Changing a minibinder against a PIN family toxin component

The target is a putative toxin-antitoxin system toxin component of the PIN family.

Target sequence: MKVTVDTNFLISATQWDYSVAHKLLKKFILSDAKIFITQDILDETAEVLERDFEYSKNEAKNIIEKILLFAKLIEPKQKVEIIKDDPDDNKVIECAIEPSSHYIVTYDGHLLKLKEYKGIKIMKPEGILRSFSH

Starting binder sequence: KLISFIKKIAKGKSVKLPESELRKKAEKFMKENGLDASVDDFVKDLKSVIELYRKGKDREMVKRLIEIFDFKYINNLPASEIFGE

Folding the sequences together gives this model.
Amino acid sequence: MKVTVDTNFLISATQWDYSVAHKLLKKFILSDAKIFITQDILDETAEVLERDFEYSKNEAKNIIEKILLFAKLIEPKQKVEIIKDDPDDNKVIECAIEPSSHYIVTYDGHLLKLKEYKGIKIMKPEGILRSFSH
Amino acid sequence: KLISFIKKIAKGKSVKLPESELRKKAEKFMKENGLDASVDDFVKDLKSVIELYRKGKDREMVKRLIEIFDFKYINNLPASEIFGE
């Protein structure tokens, strides 16, 4: 299974033990799901960790390195301008197109309104977690 | 709890805990936390995680922690044990 995640997913999964994002990340790790991210997503994640969680630069770097144990860093080649209300959401779509992800996992309302783009399903973490029924 | 216990043992990379002492600590932990499982199985699973940690196999160690301890012994492995120091 190939999934693309955004900054808010990474923050929720790494910082809150009882979040659905944390539970889902563990399911992805156990199933060897391929998790795709970009440098822009990692940079934003590090910025949020330092600014909002008051991690030192080294502490934030350590968290990013551990994310990279399970996530694959990709460089998108195609540019997308589907979402006009928030151009930064197009970067998440670009991340999903490059490796042909099956899902975009997000809480972002603009992305969720699309429901699907080029066969890529856009879902909340809760929606995907339910698909791990035995 | 279990993760604090593993972290203490695992951080002693250069100092190997004797088998009998590891078993005693594991029994105490299991009793204090109401784990109704085989002490031998718990010690075996605990050793497999510690070995991966000592070898520097961080990806495998985290996957093993989740596979065994989160789903077998613990219901929610803390994010700080996966992504923190």
């Amino acid at each position: 299974m190939k999934v693309t995640v955004d900054t808010n997913f990474l923050i929720s999964a790494t910082q809150w033990d009882y979040s659905v994002a944390h539970k889902l990340l563990k399911k992805f790790i156990l199933s060897d799901a391929k998790i795709f991210i970009t440098q822009d997503i990692l940079d934003e994640t590090a910025e949020v960790l330092e600014r909002d969680f008051e991690y030192s630069k080294n502490e934030a770097k350590n968290i990013i390195e551990k994310i990279l144990l399970f996530a694959k860093l990709i460089e998108p080649k195609q540019k997308v301008e589907i979402i006009k209300d928030d151009p930064d959401d197009n970067k998440v779509i670009e991340c999903a197109i490059e490796p042909s992800s099956h899902y975009i996992v997000t809480y972002d309302g603009h992305l969720l309104k699309l429901k699907e783009y080029k066969g890529i399903k856009i879902m909340k973490p809760e929606g995907i977690l339910r698909s791990f029924s035995h | 709890k279990l993760i604090s216990f593993i972290k203490k043992i695992a951080k002693g990379k250069s100092v190997k805990l004797p088998e009998s002492e590891l078993r005693k600590k594991a029994e105490k932990f299991m009793k204090e936390n109401g784990l109704d499982a085989s002490v031998d199985d718990f010690v075996k699973d605990l050793k497999s995680v510690i070995e991966l940690y000592r070898k520097g196999k961080d990806r495998e160690m985290v996957k093993r922690l989740i596979e065994i301890f989160d789903f077998k012994y613990i219901n929610n492995l803390p994010a700080s044990e996966i992504f923190g120091e």

All structures and effects described here are computed predictions, not measurements, and real binding may differ.

A colleague thinks R59L+V62E binds more poorly than the incumbent, the best design so far. Is that so?

Result: Yes, predicted binding is far weaker. In binder helix 4, Arg59 rests against target Phe70, while Val62 makes no lasting contact. The mutant has no reliable placement on the target, and either change could be responsible.

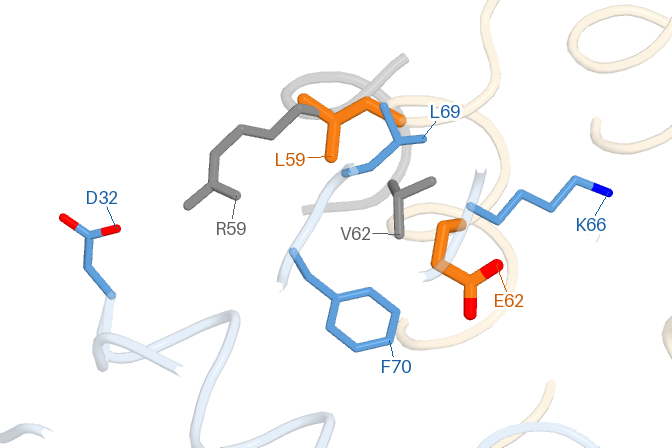
R59L+V62E near target Asp32, Lys66, Leu69 and Phe70, with old side chains gray, new ones orange and target residues blue. Dashes in these pictures mark polar contacts in a single prediction; a bond that most other predictions lack is treated as absent in the text.

What would you expect from A79M+I82L+F83P?

Result: Expect much weaker binding, with no dependable pose. In binder helix 5, Ala79 nestles against target Thr14 and His22, Ile82 grazes the surface, and Phe83 meets target Thr14, Leu25, Lys66 and Ile67. Methionine may crowd a tight spot, while proline removes the ring and could distort the helix.

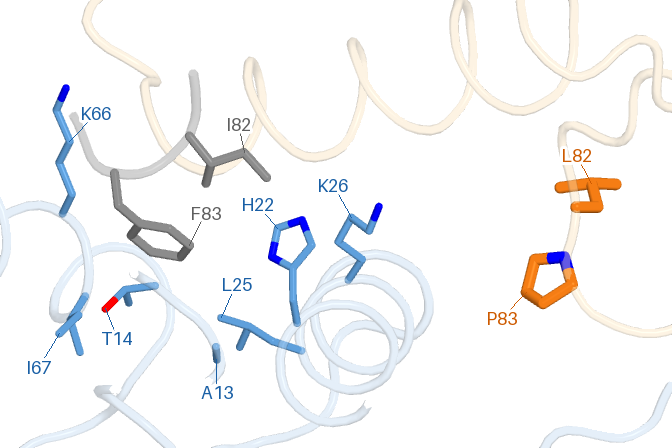
F83P+I82L overlaid on the incumbent's pose, near target Thr14, Leu25 and Lys66.

Does D70N+I82V give the target a stronger partner?

Result: No, a far weaker one is predicted, its position uncertain. Binder Asp70, in helix 4, forms a salt bridge with target Lys26, which neutral asparagine cannot preserve. That is a plausible cause, although shortening binder Ile82 may contribute.

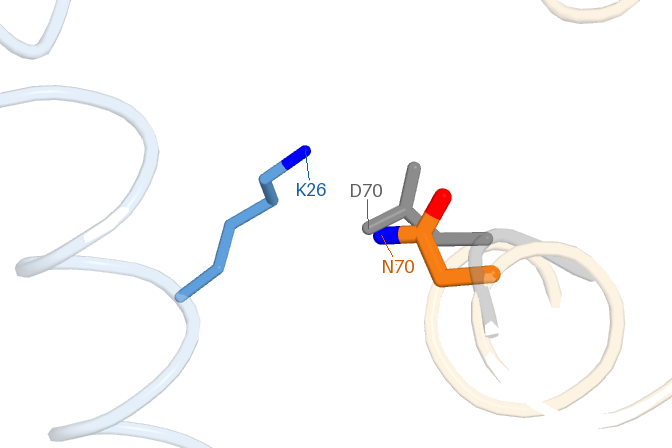
D70N overlaid on the incumbent's pose, beside target Lys26.

Does binding get worse or better with D58F+A79E?

Result: Much worse in the prediction, and no convincing complex emerges. Binder Asp58, in helix 4, lies against target Leu69, where a ring may not fit. Glutamate brings bulk and charge to binder position 79, whose backbone bonds to the acidic target Asp17.

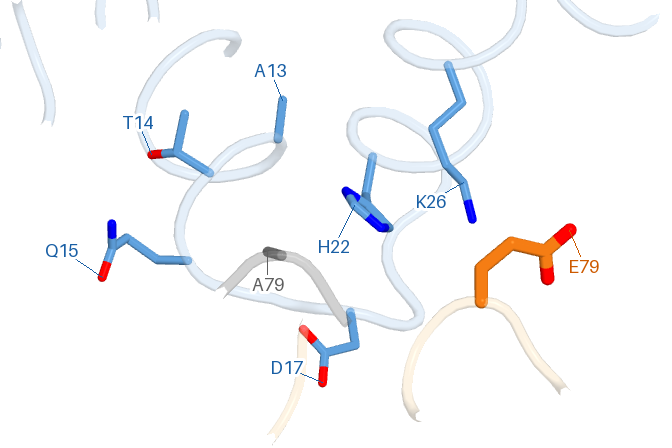
A79E overlaid on the incumbent's pose, near target Thr14, Asp17 and His22.

Is our colleague right to suspect that F71H+F83H binds more poorly?

Result: Yes, predicted binding is weaker and the pose is unresolved. Binder Phe71 only brushes target Leu30, whereas binder Phe83 sits against the greasy target Leu25 and Ile67. Polar histidine probably suits that patch less well, though neither change is tested alone.

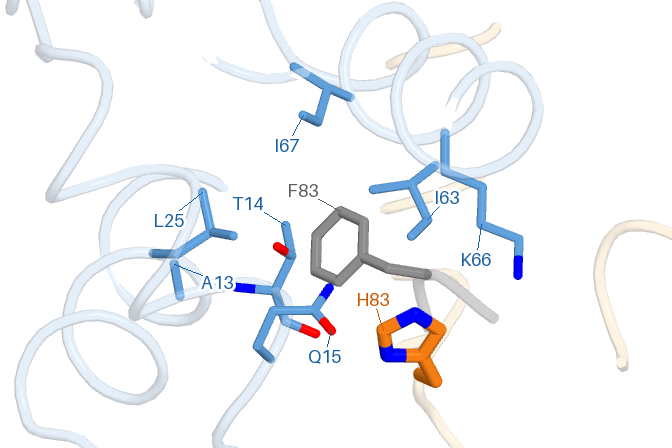
F83H near target Thr14, Leu25, Lys66 and Ile67.

What should happen with K7L+D58S?

Result: Expect much stronger binding; this mutant becomes the incumbent. Binder Ser58 keeps aspartate's contact with target Leu69 and adds a hydrogen bond to its backbone. In binder helix 1, Leu7 skims target Glu65 and Leu69, where lysine had no regular partner. Binder Ser4 also gains a hydrogen bond to target Lys66, Lys11 a salt bridge to target Glu65, and Arg59 a bond to the target Phe70 backbone. Shedding charge beside a hydrophobic residue may let both helices settle closer.

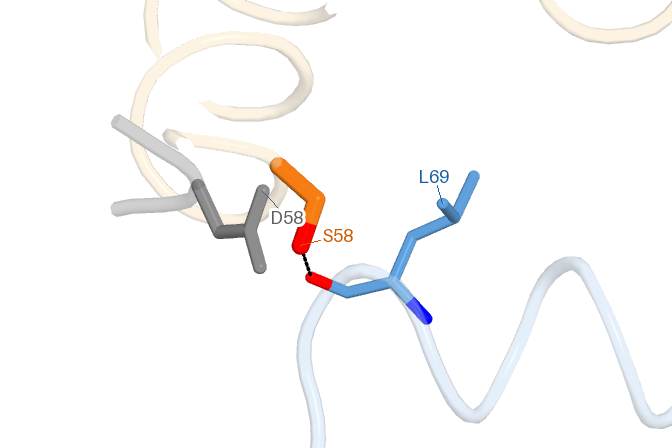
D58S beside target Leu69, with the old binder overlaid on the new pose.

Would Y53S+E85Y make a stronger partner?

Result: No, a weaker one is predicted. Shrinking Tyr53 in binder helix 3 removes its contact with target Leu69. At the binder's tail, Tyr85 leans on target Glu59, giving up glutamate's hydrogen bond to target Asn62 and salt bridge to target Lys66. The bridge from binder Lys11 to target Glu65 disappears too. Any of these losses could matter.

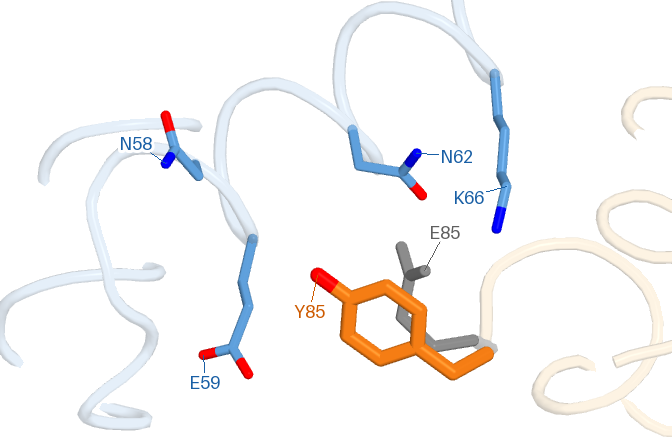
E85Y near target Glu59, Asn62 and Lys66.

Which way does binding move with V15K+D70E?

Result: Toward stronger predicted binding, so both changes are carried forward. Binder loop position 15 stays off the target. Binder Glu70 retains the salt bridge to target Lys26 and now also lies against that side chain. The longer acid may reach more comfortably, though its share of the gain is not isolated.

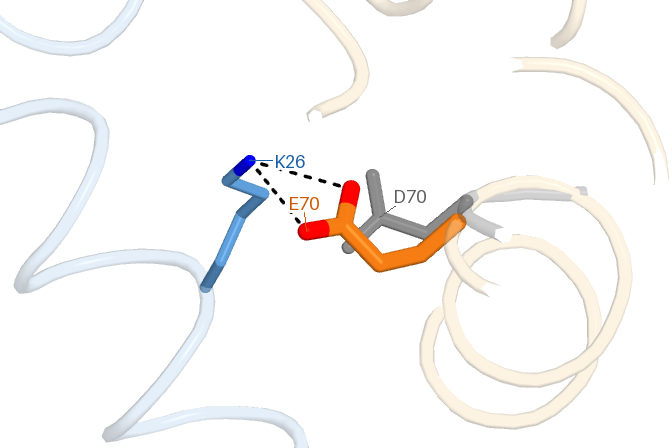
D70E beside target Lys26.

Our colleague doubts that R59Q+N75D can match the incumbent. Does it fall short?

Result: No, predicted binding is comparable, and the incumbent stays. Binder Arg59 bonds to the backbone of target Phe28, Ala33 and Phe70. Glutamine keeps the Ala33 bond, still rests on Phe70 and preserves a backbone-to-backbone bond with target Leu69, suggesting the charge is dispensable. Binder loop position 75 engages nothing on the target either way.

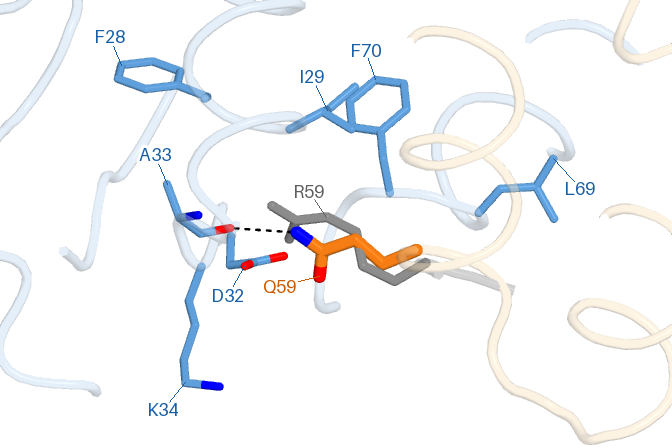
R59Q near target Phe28, Ala33, Leu69 and Phe70.

What would you anticipate for L22I+R59Q?

Result: Expect roughly unchanged binding. Position 22, in binder helix 2, makes no target contact. Here binder Gln59 holds only the backbone bond to target Leu69, so arginine's other contacts appear to add little.

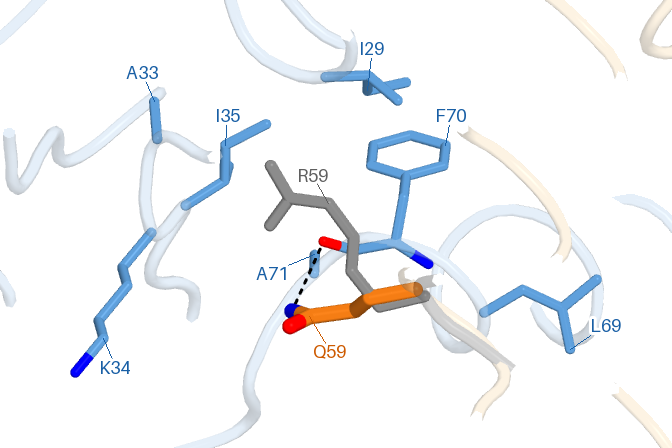
R59Q near target Ala33, Leu69 and Phe70.

Could V49L+R59Q+F71E offer the target a stronger partner?

Result: Yes, a stronger one is predicted, and it becomes the incumbent. Binder Gln59 again meets target Ala33, Leu69 and Phe70. Binder positions 49 and 71, in helices 3 and 4, have no persistent target contact before or after, and some packing elsewhere is lost. Since earlier mutants with R59Q were level, the other changes may matter, but the contacts do not explain the gain.

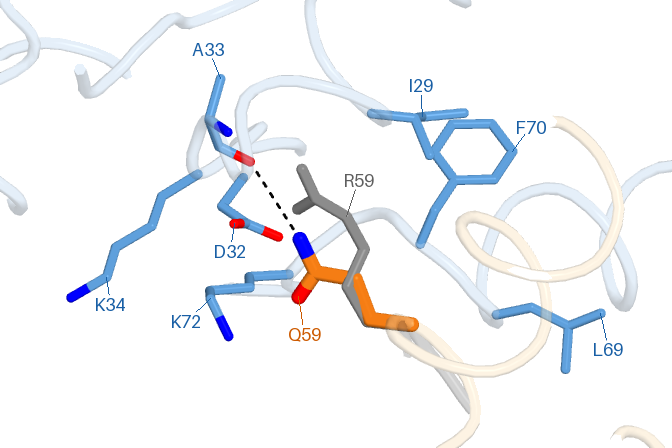
R59Q near target Ile29, Ala33, Leu69 and Phe70.

Is binding worse or better with L22I+E85D?

Result: Most likely neither, according to the prediction. Binder Asp85 keeps glutamate's salt bridge to target Lys66, and binder Ile22 remains outside the interface. The tail seems to accept either acid.

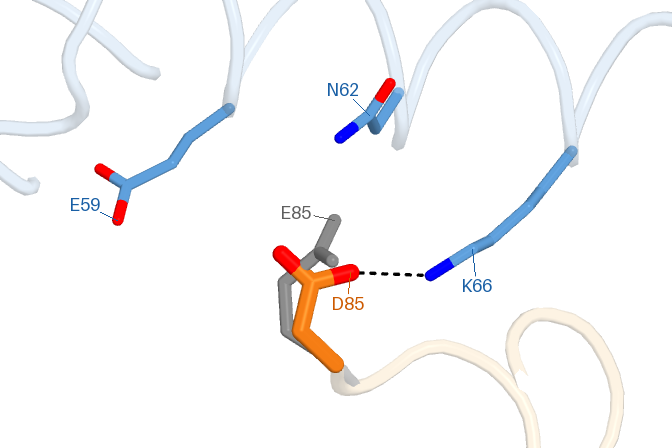
E85D near target Glu59, Asn62 and Lys66.

Our colleague expects K63A+E70F to bind more poorly. Would you agree?

Result: Your agreement would match the prediction: binding is far weaker, with no trustworthy pose. In helix 4, binder Lys63 lies along target Leu30 and pairs with target Asp32, while binder Glu70 pairs with target Lys26. Neither replacement can form a salt bridge, which probably leaves this helix poorly anchored.

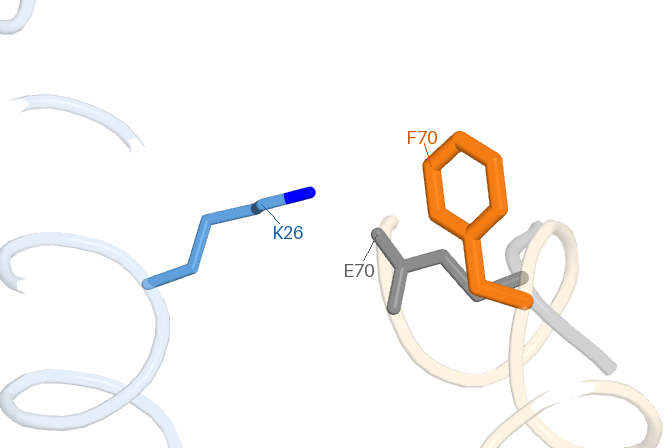
E70F overlaid on the incumbent's pose, beside target Lys26.

What do you expect of F5L+N75D+E85D?

Result: Expect about the same binding. Binder positions 5, in helix 1, and 75 stay clear of the target. Binder Asp85 maintains the bridge to target Lys66 but approaches the like charge of target Glu59, with no evident net cost.

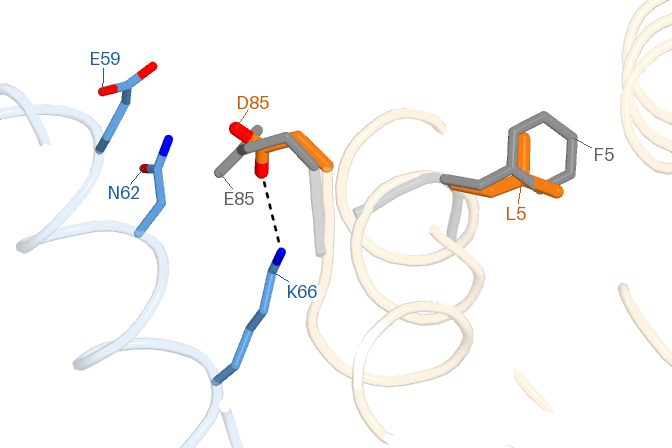
E85D+F5L, with target Glu59, Asn62 and Lys66.

Does G12K+N75D+E85D yield a stronger partner?

Result: No, an equivalent one is predicted. Binder loop residues Lys12 and Asp75, like those they replace, find no target partner, and binder Asp85 again pairs with target Lys66.

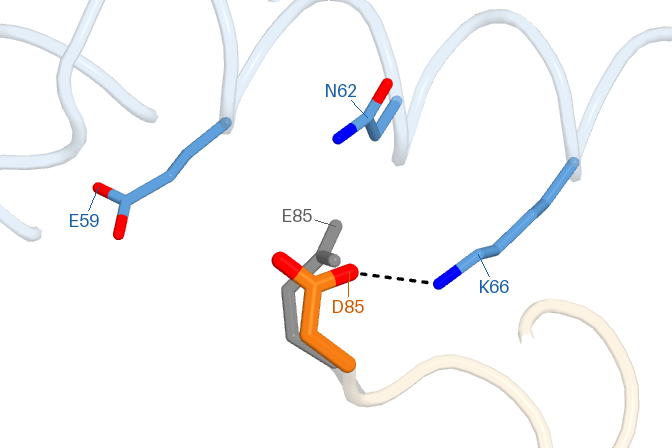
E85D beside target Glu59, Asn62 and Lys66.

Can you tell whether S4A+L77Y helps or hurts?

Result: Predicted binding is much worse. Without a hydroxyl, binder Ala4 loses the hydrogen bond to target Lys66. Binder Tyr77 keeps leucine's backbone bonds to target His22 and Lys26, but nearby binder Ala79 loses its packing and backbone-to-backbone bond with target Asp17. The ring may shift the loop, although the serine's loss could matter as much.

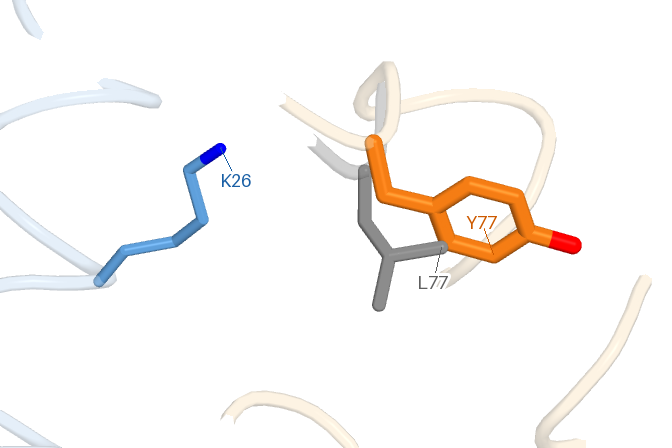
L77Y beside target Lys26.

Is F5L+L22I a poorer binder, as our colleague believes?

Result: No, predicted binding is comparable. Both changes are hydrophobic swaps without direct target contact. Binder Phe83 gains contact with target Lys66, while binder Gln59 slips off target Phe70.

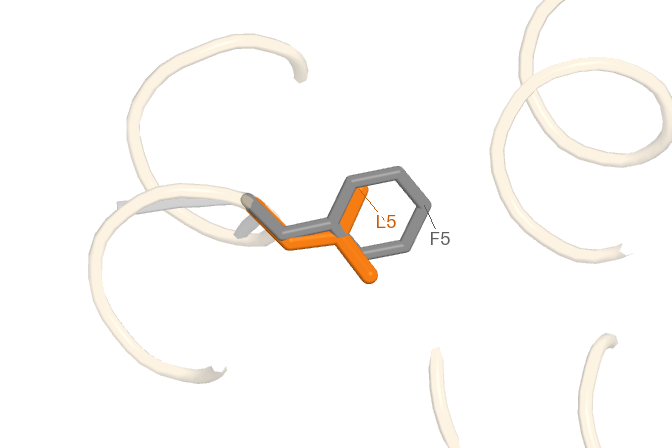
F5L, with no target residue close enough to draw.

What would K25L+N75D do?

Result: Expect little difference in binding. Neither position 25, in binder helix 2, nor binder position 75 engages the target, which probably explains why altering their charge matters so little.

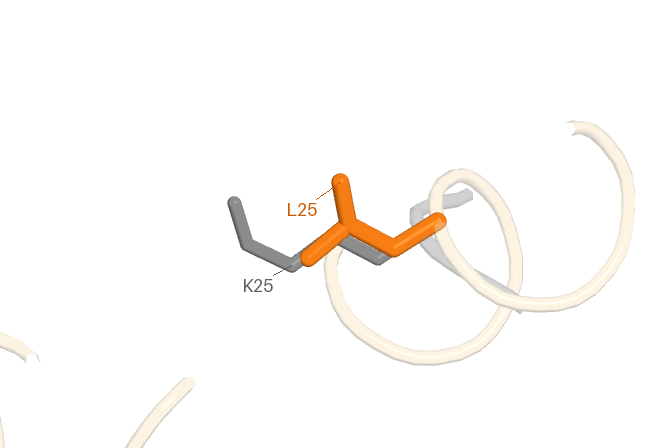
K25L, with no target residue near enough to show.

The best design overall carries K7L+V15K+V49L+D58S+R59Q+D70E+F71E and is predicted to bind far better than the start.

Final binder sequence: KLISFILKIAKGKSKKLPESELRKKAEKFMKENGLDASVDDFVKDLKSLIELYRKGKSQEMVKRLIEIFEEKYINNLPASEIFGE

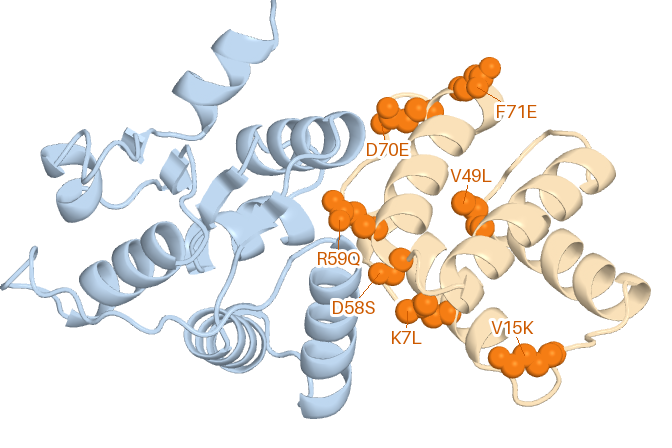
The final complex, with the target pale blue, the binder pale orange and side chains differing from the start as orange spheres.

The predictions favor hydrophobic cover for target Ile29, Leu30 and Leu69, supplied by binder Ile3, Tyr53, Val62 and Ile66. At the edge of that patch they favor a small hydrogen-bond donor at binder position 58 and accept glutamine or arginine at 59. They also favor complementary charges: binder Lys63 for target Asp32, Glu70 for target Lys26, Lys11 for target Glu65, and either acid at 85 for target Lys66, which binder Ser4 also reaches. Binder residues 76 to 80 hydrogen-bond to target Asp17, His22 and Lys26, largely through their backbone, with small Ala79 fitting closely. Binder Phe83 supplies a nonpolar ring for target Thr14, Leu25 and Phe70.

The predictions argue against removing those salt bridges or the Ser4 hydroxyl, shrinking Tyr53, charging position 62, adding bulk at 58, 77 or 79, and putting proline or histidine at 83. Because changes always come in groups, each warning about a single binder position remains an inference.